The target is NADH-quinone oxidoreductase subunit C from a Nitrososphaeria archaeon, possibly just one domain of it.

Target sequence: MSEVWISKFYELKDVKISKEKNRIMIETSPDKIVETCRFITTKLGIHHLVTITGIDEGEKICIIYHFWGQHNFVNILVRIEKTNPRINSITNVVPGAIFYEAEVHDMLGVIFEGNSLMEGRLLLPDTYPSDLPPPLRKEANPEEIRRRMGLE

Starting nanobody, numbered sequentially along the chain: QVQLQESGGGLVQAGGSLRLSCAASGSINRDNDMGWYRQAPGKEREFVATIDWDGDPVYADSVKGRFTISRDNAKNTVYLQMNSLKPEDTAVYYCAVFRKVGNVIDLGHPYWGQGTQVTVSS

Here is the predicted structure of the unmutated complex.
Amino acid sequence: MSEVWISKFYELKDVKISKEKNRIMIETSPDKIVETCRFITTKLGIHHLVTITGIDEGEKICIIYHFWGQHNFVNILVRIEKTNPRINSITNVVPGAIFYEAEVHDMLGVIFEGNSLMEGRLLLPDTYPSDLPPPLRKEANPEEIRRRMGLE
Amino acid sequence: QVQLQESGGGLVQAGGSLRLSCAASGSINRDNDMGWYRQAPGKEREFVATIDWDGDPVYADSVKGRFTISRDNAKNTVYLQMNSLKPEDTAVYYCAVFRKVGNVIDLGHPYWGQGTQVTVSS
Repeated sequence: MSEVWISKFYELKDVKISKEKNRIMIETSPDKIVETCRFITTKLGIHHLVTITGIDEGEKICIIYHFWGQHNFVNILVRIEKTNPRINSITNVVPGAIFYEAEVHDMLGVIFEGNSLMEGRLLLPDTYPSDLPPPLRKEANPEEIRRRMGLE
Repeated sequence: QVQLQESGGGLVQAGGSLRLSCAASGSINRDNDMGWYRQAPGKEREFVATIDWDGDPVYADSVKGRFTISRDNAKNTVYLQMNSLKPEDTAVYYCAVFRKVGNVIDLGHPYWGQGTQVTVSS
């Protein structure tokens, strides 16, 4: 194991970091997401964004950016307020994030500031009622969604 | 609550050596990594080295092979032996104590010392 590689993570500020074998977890604040992704890609040379996942945790939405490179998984985790679910898009640093961000937007209602797809829907049909919660939020009711969309 | 006091800084010629010490007061236990950061004028604070309770160190690339971190758990003291010093090592060196829960290190809320000046003349 190269200790030189691990030491570069101690250059990050205001983060919680852990490593278990080849999996590195970095928890940072939402306002640091672009900066952290830039560090991962430019300083560590980890360029491949595998996916972005989102989880409704009740009071917060957890967003996890899954990177791969240099034989390591690097996961960046942020938590945002569910009642004002906004975060800067990373598309200026990682252009390939554009559709992953749009998926999280559709399913959880997160606004990625700077992503050009935030005005539309990627996965949800146009007939999804705008007064219902996004479908992966905890308050979503599958039976009411089905009834409102005419699926019985 | 942890309070930190650095010592051992000073003026030294290039190629020389210095040993920094940082004594911690308050509660230090197996969950607390200790380390050193440095800040040159006009630059951001940068990582130098850390050491966990078991004595396992991590070093920045720029100091590896020249600096050695160690700790004395009985005295709650961390040391940084700096050999083969270069003018670019000139900085204020800060002691840090990090909380560690399991394998998670909180880099956002360390306890910091007041710093000690290290000046390496050419």

Every structure and change in binding here is a prediction, and none has been measured.

## Design 1

Looking at I105->V/L107->R, the predicted binding verdict is strongly unfavorable. In the starting nanobody, both CDR3 residues rest against target Y10, and their backbones hydrogen-bond to target I17 and V15 respectively. L107 also meets the side chains of that hydrophobic pair. The variant has no reliable pose, plausibly because valine offers less surface and arginine brings charge into a greasy patch.

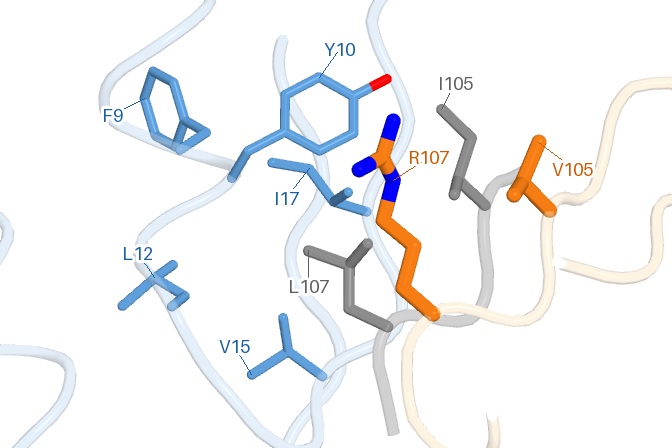
I105->V/L107->R laid onto the earlier pose near target Y10, V15 and I17, with old side chains gray, new ones orange and target residues blue. Here and below, any dashes link polar atoms that lie close in one sampled model; some don't hold up in repeat predictions, and the text doesn't count them.

## Design 2

Against the parent sequence, still the starting one, P57->A/L107->Q is predicted to give a poorer binder. P57 in CDR2 has no steady target contact, whereas L107 sits among target Y10, V15 and I17. Glutamine's polar amide probably suits those neighbors badly, though no dependable pose emerges to confirm it.

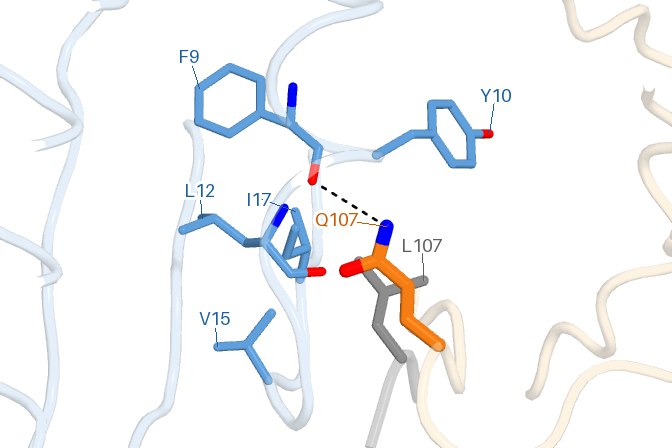
L107->Q with target F9, Y10, L12, V15 and I17.

## Design 3

The way I see it, L107->F/G108->K is a predicted loss for binding. Both original residues make backbone hydrogen bonds with target V15, and the variant cannot be placed with confidence. Phenylalanine keeps position 107 hydrophobic, so its shape may be the trouble, but the lysine's effect can't be separated out.

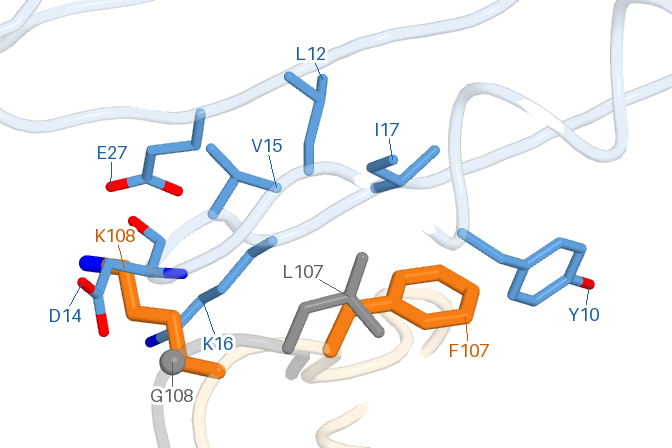
L107->F/G108->K near target Y10, D14, V15, K16 and I17.

## Design 4

Next is N32->H/P57->K, a computed improvement on the parent sequence. Neither position, in CDR1 and CDR2 respectively, holds a steady target contact before or after. Binder Y59 even loses its backbone hydrogen bond to target S7, so the contacts don't explain the gain. Both swaps carry forward.

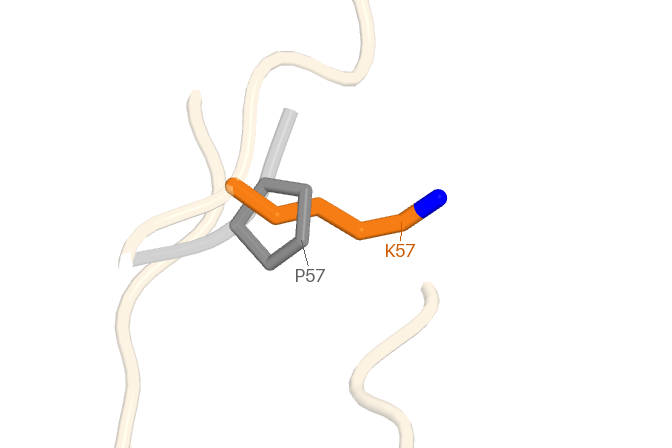
P57->K, with no target residue close enough to be drawn.

## Design 5

For T50->I/V101->T, the predicted verdict is favorable. Position 50 in CDR2 touches target Y10 with either side chain, while 101 in CDR3 makes no lasting contact either way. The bond from binder Y59 to target S7 returns. Isoleucine might suit the aromatic ring, but I can't credit either swap alone. Both join the parent sequence.

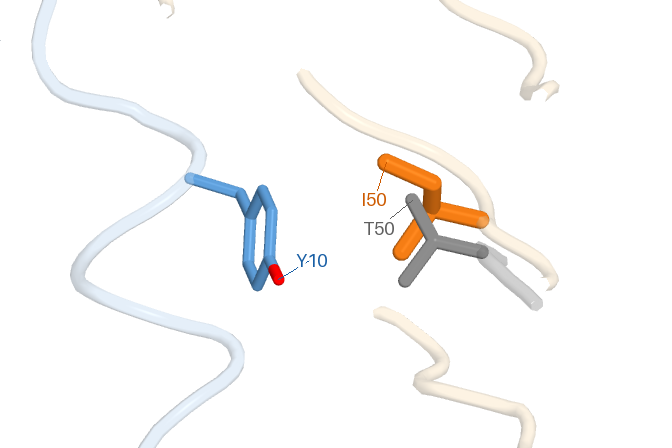
T50->I beside target Y10.

## Design 6

Compared with the new parent sequence, L107->F/G108->N is expected to bind far more poorly. Beforehand, L107 nestles against target Y10, V15 and I17, and G108 only grazes target D14 and V15. Afterward there is no trustworthy pose. Phenylalanine has now failed with different partners, suggesting that a rigid ring fits poorly here.

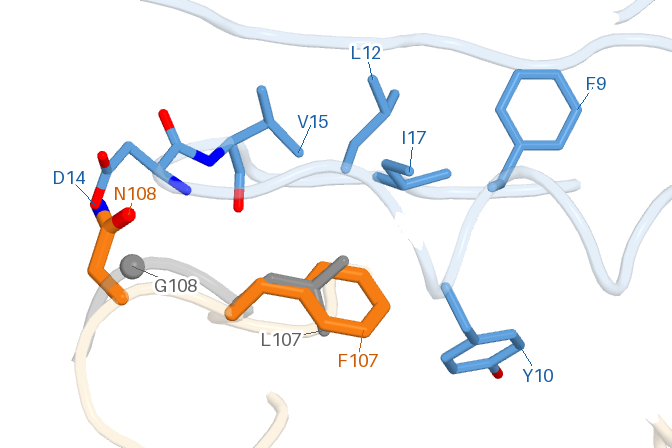
L107->F/G108->N near target Y10, D14, V15 and I17.

## Design 7

I read I105->L/G108->N as a loss for predicted binding. L105 keeps isoleucine's hold on target Y10 and I17 and also reaches target I6. N108 leans on target D14 and hydrogen-bonds to the target V15 backbone.

But the pose shifts. Binder D33 gains a hydrogen bond to target Y10 and binder R45 one to target K13, while binder V58, Y59 and V104 lose their contacts with target Y10, S7 and S18 respectively. The local gains apparently don't pay for the rearrangement.

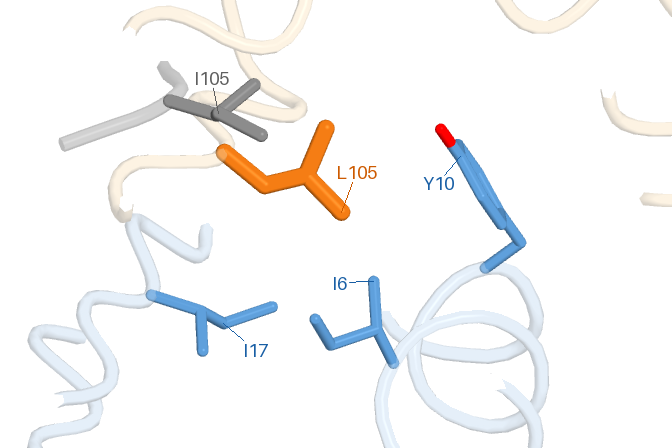
I105->L with target I6, Y10 and I17.

## Design 8

With D106->I/L107->Y, the model shows a large regression from the parent sequence. Binder D106 lies against target K16, where its negative charge is presumably welcome. Isoleucine removes that charge, and tyrosine puts a bulky ring in leucine's place beside target Y10. Either could explain why no convincing pose is found.

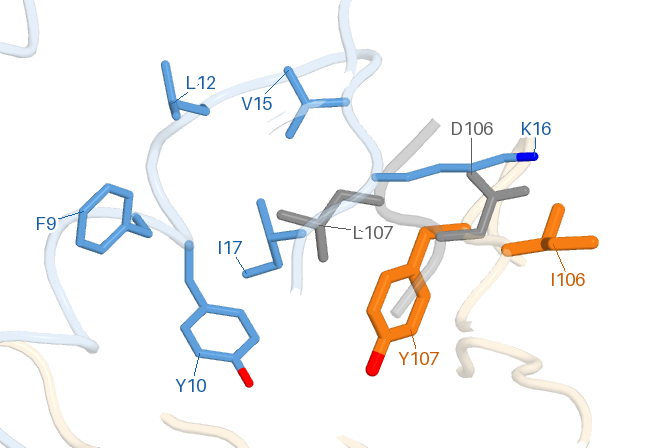
D106->I/L107->Y laid onto the earlier pose near target Y10, V15, K16 and I17.

## Design 9

Looking at V58->A/L107->F, the computed verdict is heavily unfavorable. V58 in CDR2 covers S7 and Y10 on the target's helix, and alanine has less reach. Together with the ring at 107, this could disturb the fit around target Y10 from both loops, though the pose is too uncertain to tell.

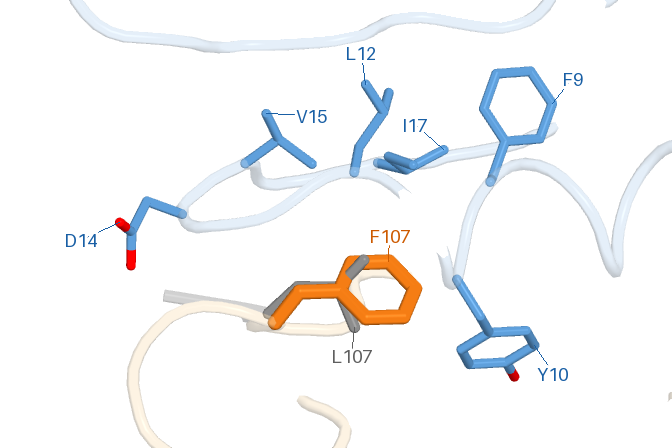
L107->F near target Y10, L12, V15 and I17.

## Design 10

Against the parent sequence, N103->P/G108->P is predicted to make a much poorer binder, with no settled pose. N103 only brushes target I17, S18 and K19, and G108 just skims target D14 and V15. However, they flank the CDR3 stretch that pairs with the target's backbone. Proline restricts the chain and lacks an amide hydrogen, so it could spoil that pairing.

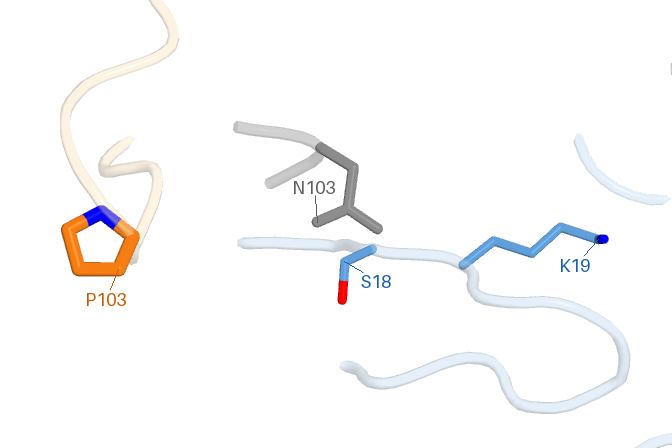
N103->P laid onto the earlier pose beside target S18 and K19.

## Design 11

As I see it, D106->R/G108->S is a major predicted loss for binding. Arginine reverses the charge of the residue lying against target K16, and serine adds a small polar group near target D14 and V15. I suspect repulsion at 106, but without a reliable pose that remains an inference.

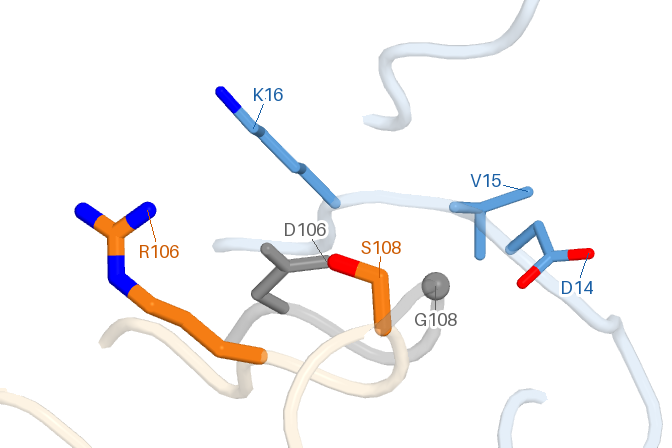
D106->R/G108->S with target D14, V15 and K16.

## Design 12

Then comes I50->T/G108->R, a modelled improvement on the parent sequence. The restored T50 still touches target Y10. Where glycine made only glancing contact, R108 lies along target D14, V15 and K16 and makes a backbone hydrogen bond with V15. Binder F98 also reaches target Y10, while the Y59 bond to target S7 and L107's contact with target I17 disappear.

Arginine's added surface may outweigh the like charge of nearby target K16, though the reversion at 50 could also contribute. Both swaps carry forward.

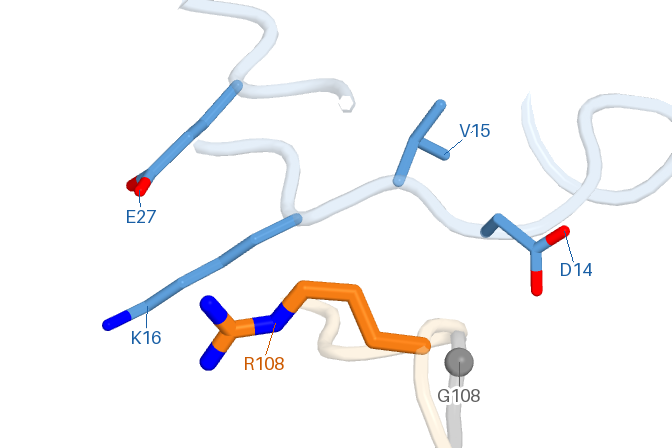
G108->R with target D14, V15, K16 and E27.

## Design 13

For Y59->H/R108->Y, the predicted binding verdict is strongly unfavorable. Position 59 hardly meets target S7 with either residue. Y108 keeps the target D14 contact and the backbone bond to target V15, but no longer lies along V15 and K16. Binder L107 regains target I17, while binder F98 leaves target Y10. Removing the like-charge pairing evidently isn't enough, perhaps because tyrosine covers less of this stretch.

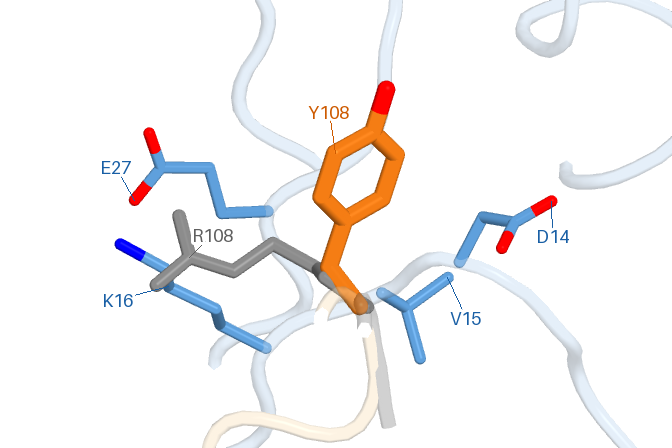
R108->Y with target D14, V15, K16 and E27.

## Design 14

Relative to the parent sequence, N103->D/L107->T is expected to bind far more weakly. D103 keeps the backbone pairing with target K19 and rests against it, but loses asparagine's additional bond to that backbone. T107 still touches target Y10 and V15, and hydrogen-bonds to the backbone of target L12, D14 and V15.

Elsewhere, binder D33 gains target Y10, binder F47 trades target S7 for E11, and binder V58 loses target I6 and Y10. The new polar bonds seem a poor exchange for hydrophobic contact.

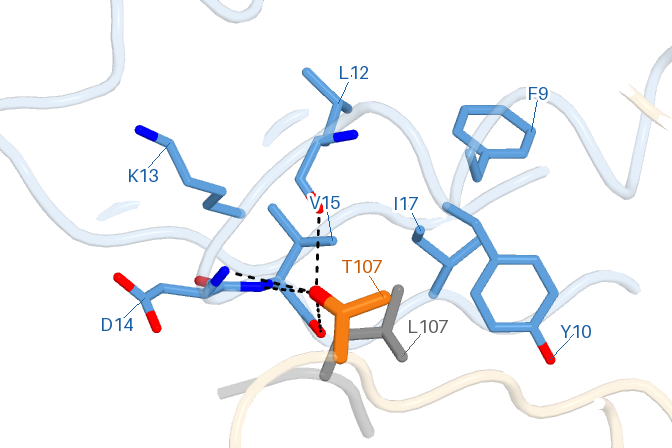
L107->T near target Y10, L12, D14 and V15.

## Design 15

The way I see it, I105->L/R108->Y is a large loss for computed binding. In the parent sequence, I105 engages target Y10 and I17, while R108 spans target D14, V15 and K16. The variant has no credible pose. Each swap has appeared in another losing pair, so neither takes the blame alone.

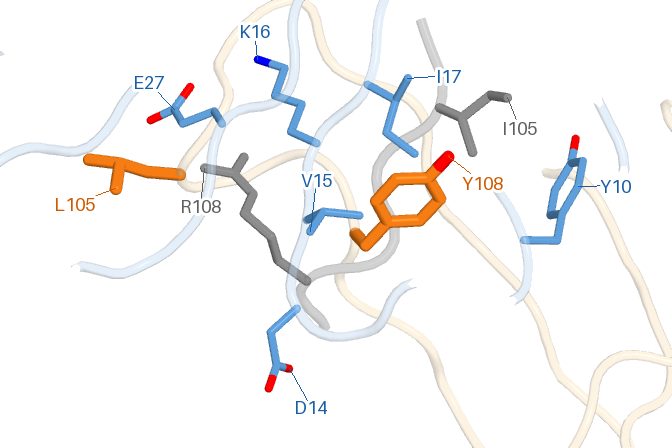
I105->L/R108->Y laid onto the earlier pose near target Y10, D14, V15, K16 and I17.

## What the predictions favor

Design 12 is the best overall, carrying N32->H/P57->K/V101->T/G108->R. It is predicted to bind far better than the start, with moderate confidence in its interface.

Final sequence: QVQLQESGGGLVQAGGSLRLSCAASGSINRDHDMGWYRQAPGKEREFVATIDWDGDKVYADSVKGRFTISRDNAKNTVYLQMNSLKPEDTAVYYCAVFRKTGNVIDLRHPYWGQGTQVTVSS

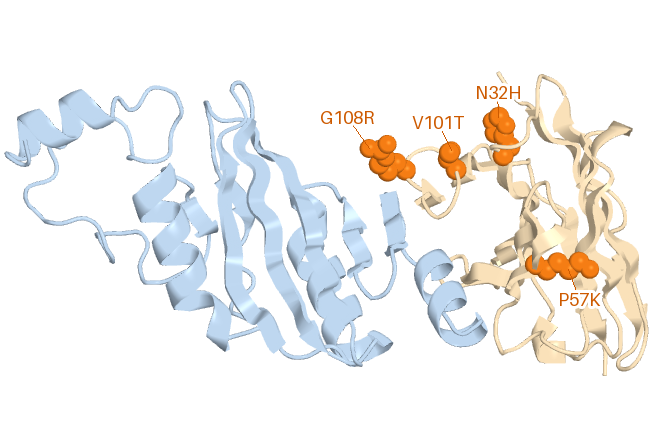
The whole final complex, with the target pale blue, the binder pale orange and side chains that differ from the start as orange spheres.

The predictions favor a largely hydrophobic cradle for target Y10, built from binder F47, T50, V58, F98, I105 and L107. Position 50 accepts threonine or isoleucine. In the framework, binder Y37 hydrogen-bonds to the target Y10 backbone, and binder E44 forms a salt bridge with target K13.

They also favor a CDR3 backbone that pairs with the target from D14 to K19, through binder N103, I105, L107 and R108. The preferred side chains are branched and aliphatic at 105 and 107, acidic at 106 beside target K16, and long and flexible at 108, where arginine appears in the best design.

I would avoid charged, polar or aromatic replacements for L107, loss of the acid at 106, proline along this stretch, and a smaller residue at 58. Every swap came paired with another, so these are patterns across designs, and no single residue's effect is isolated.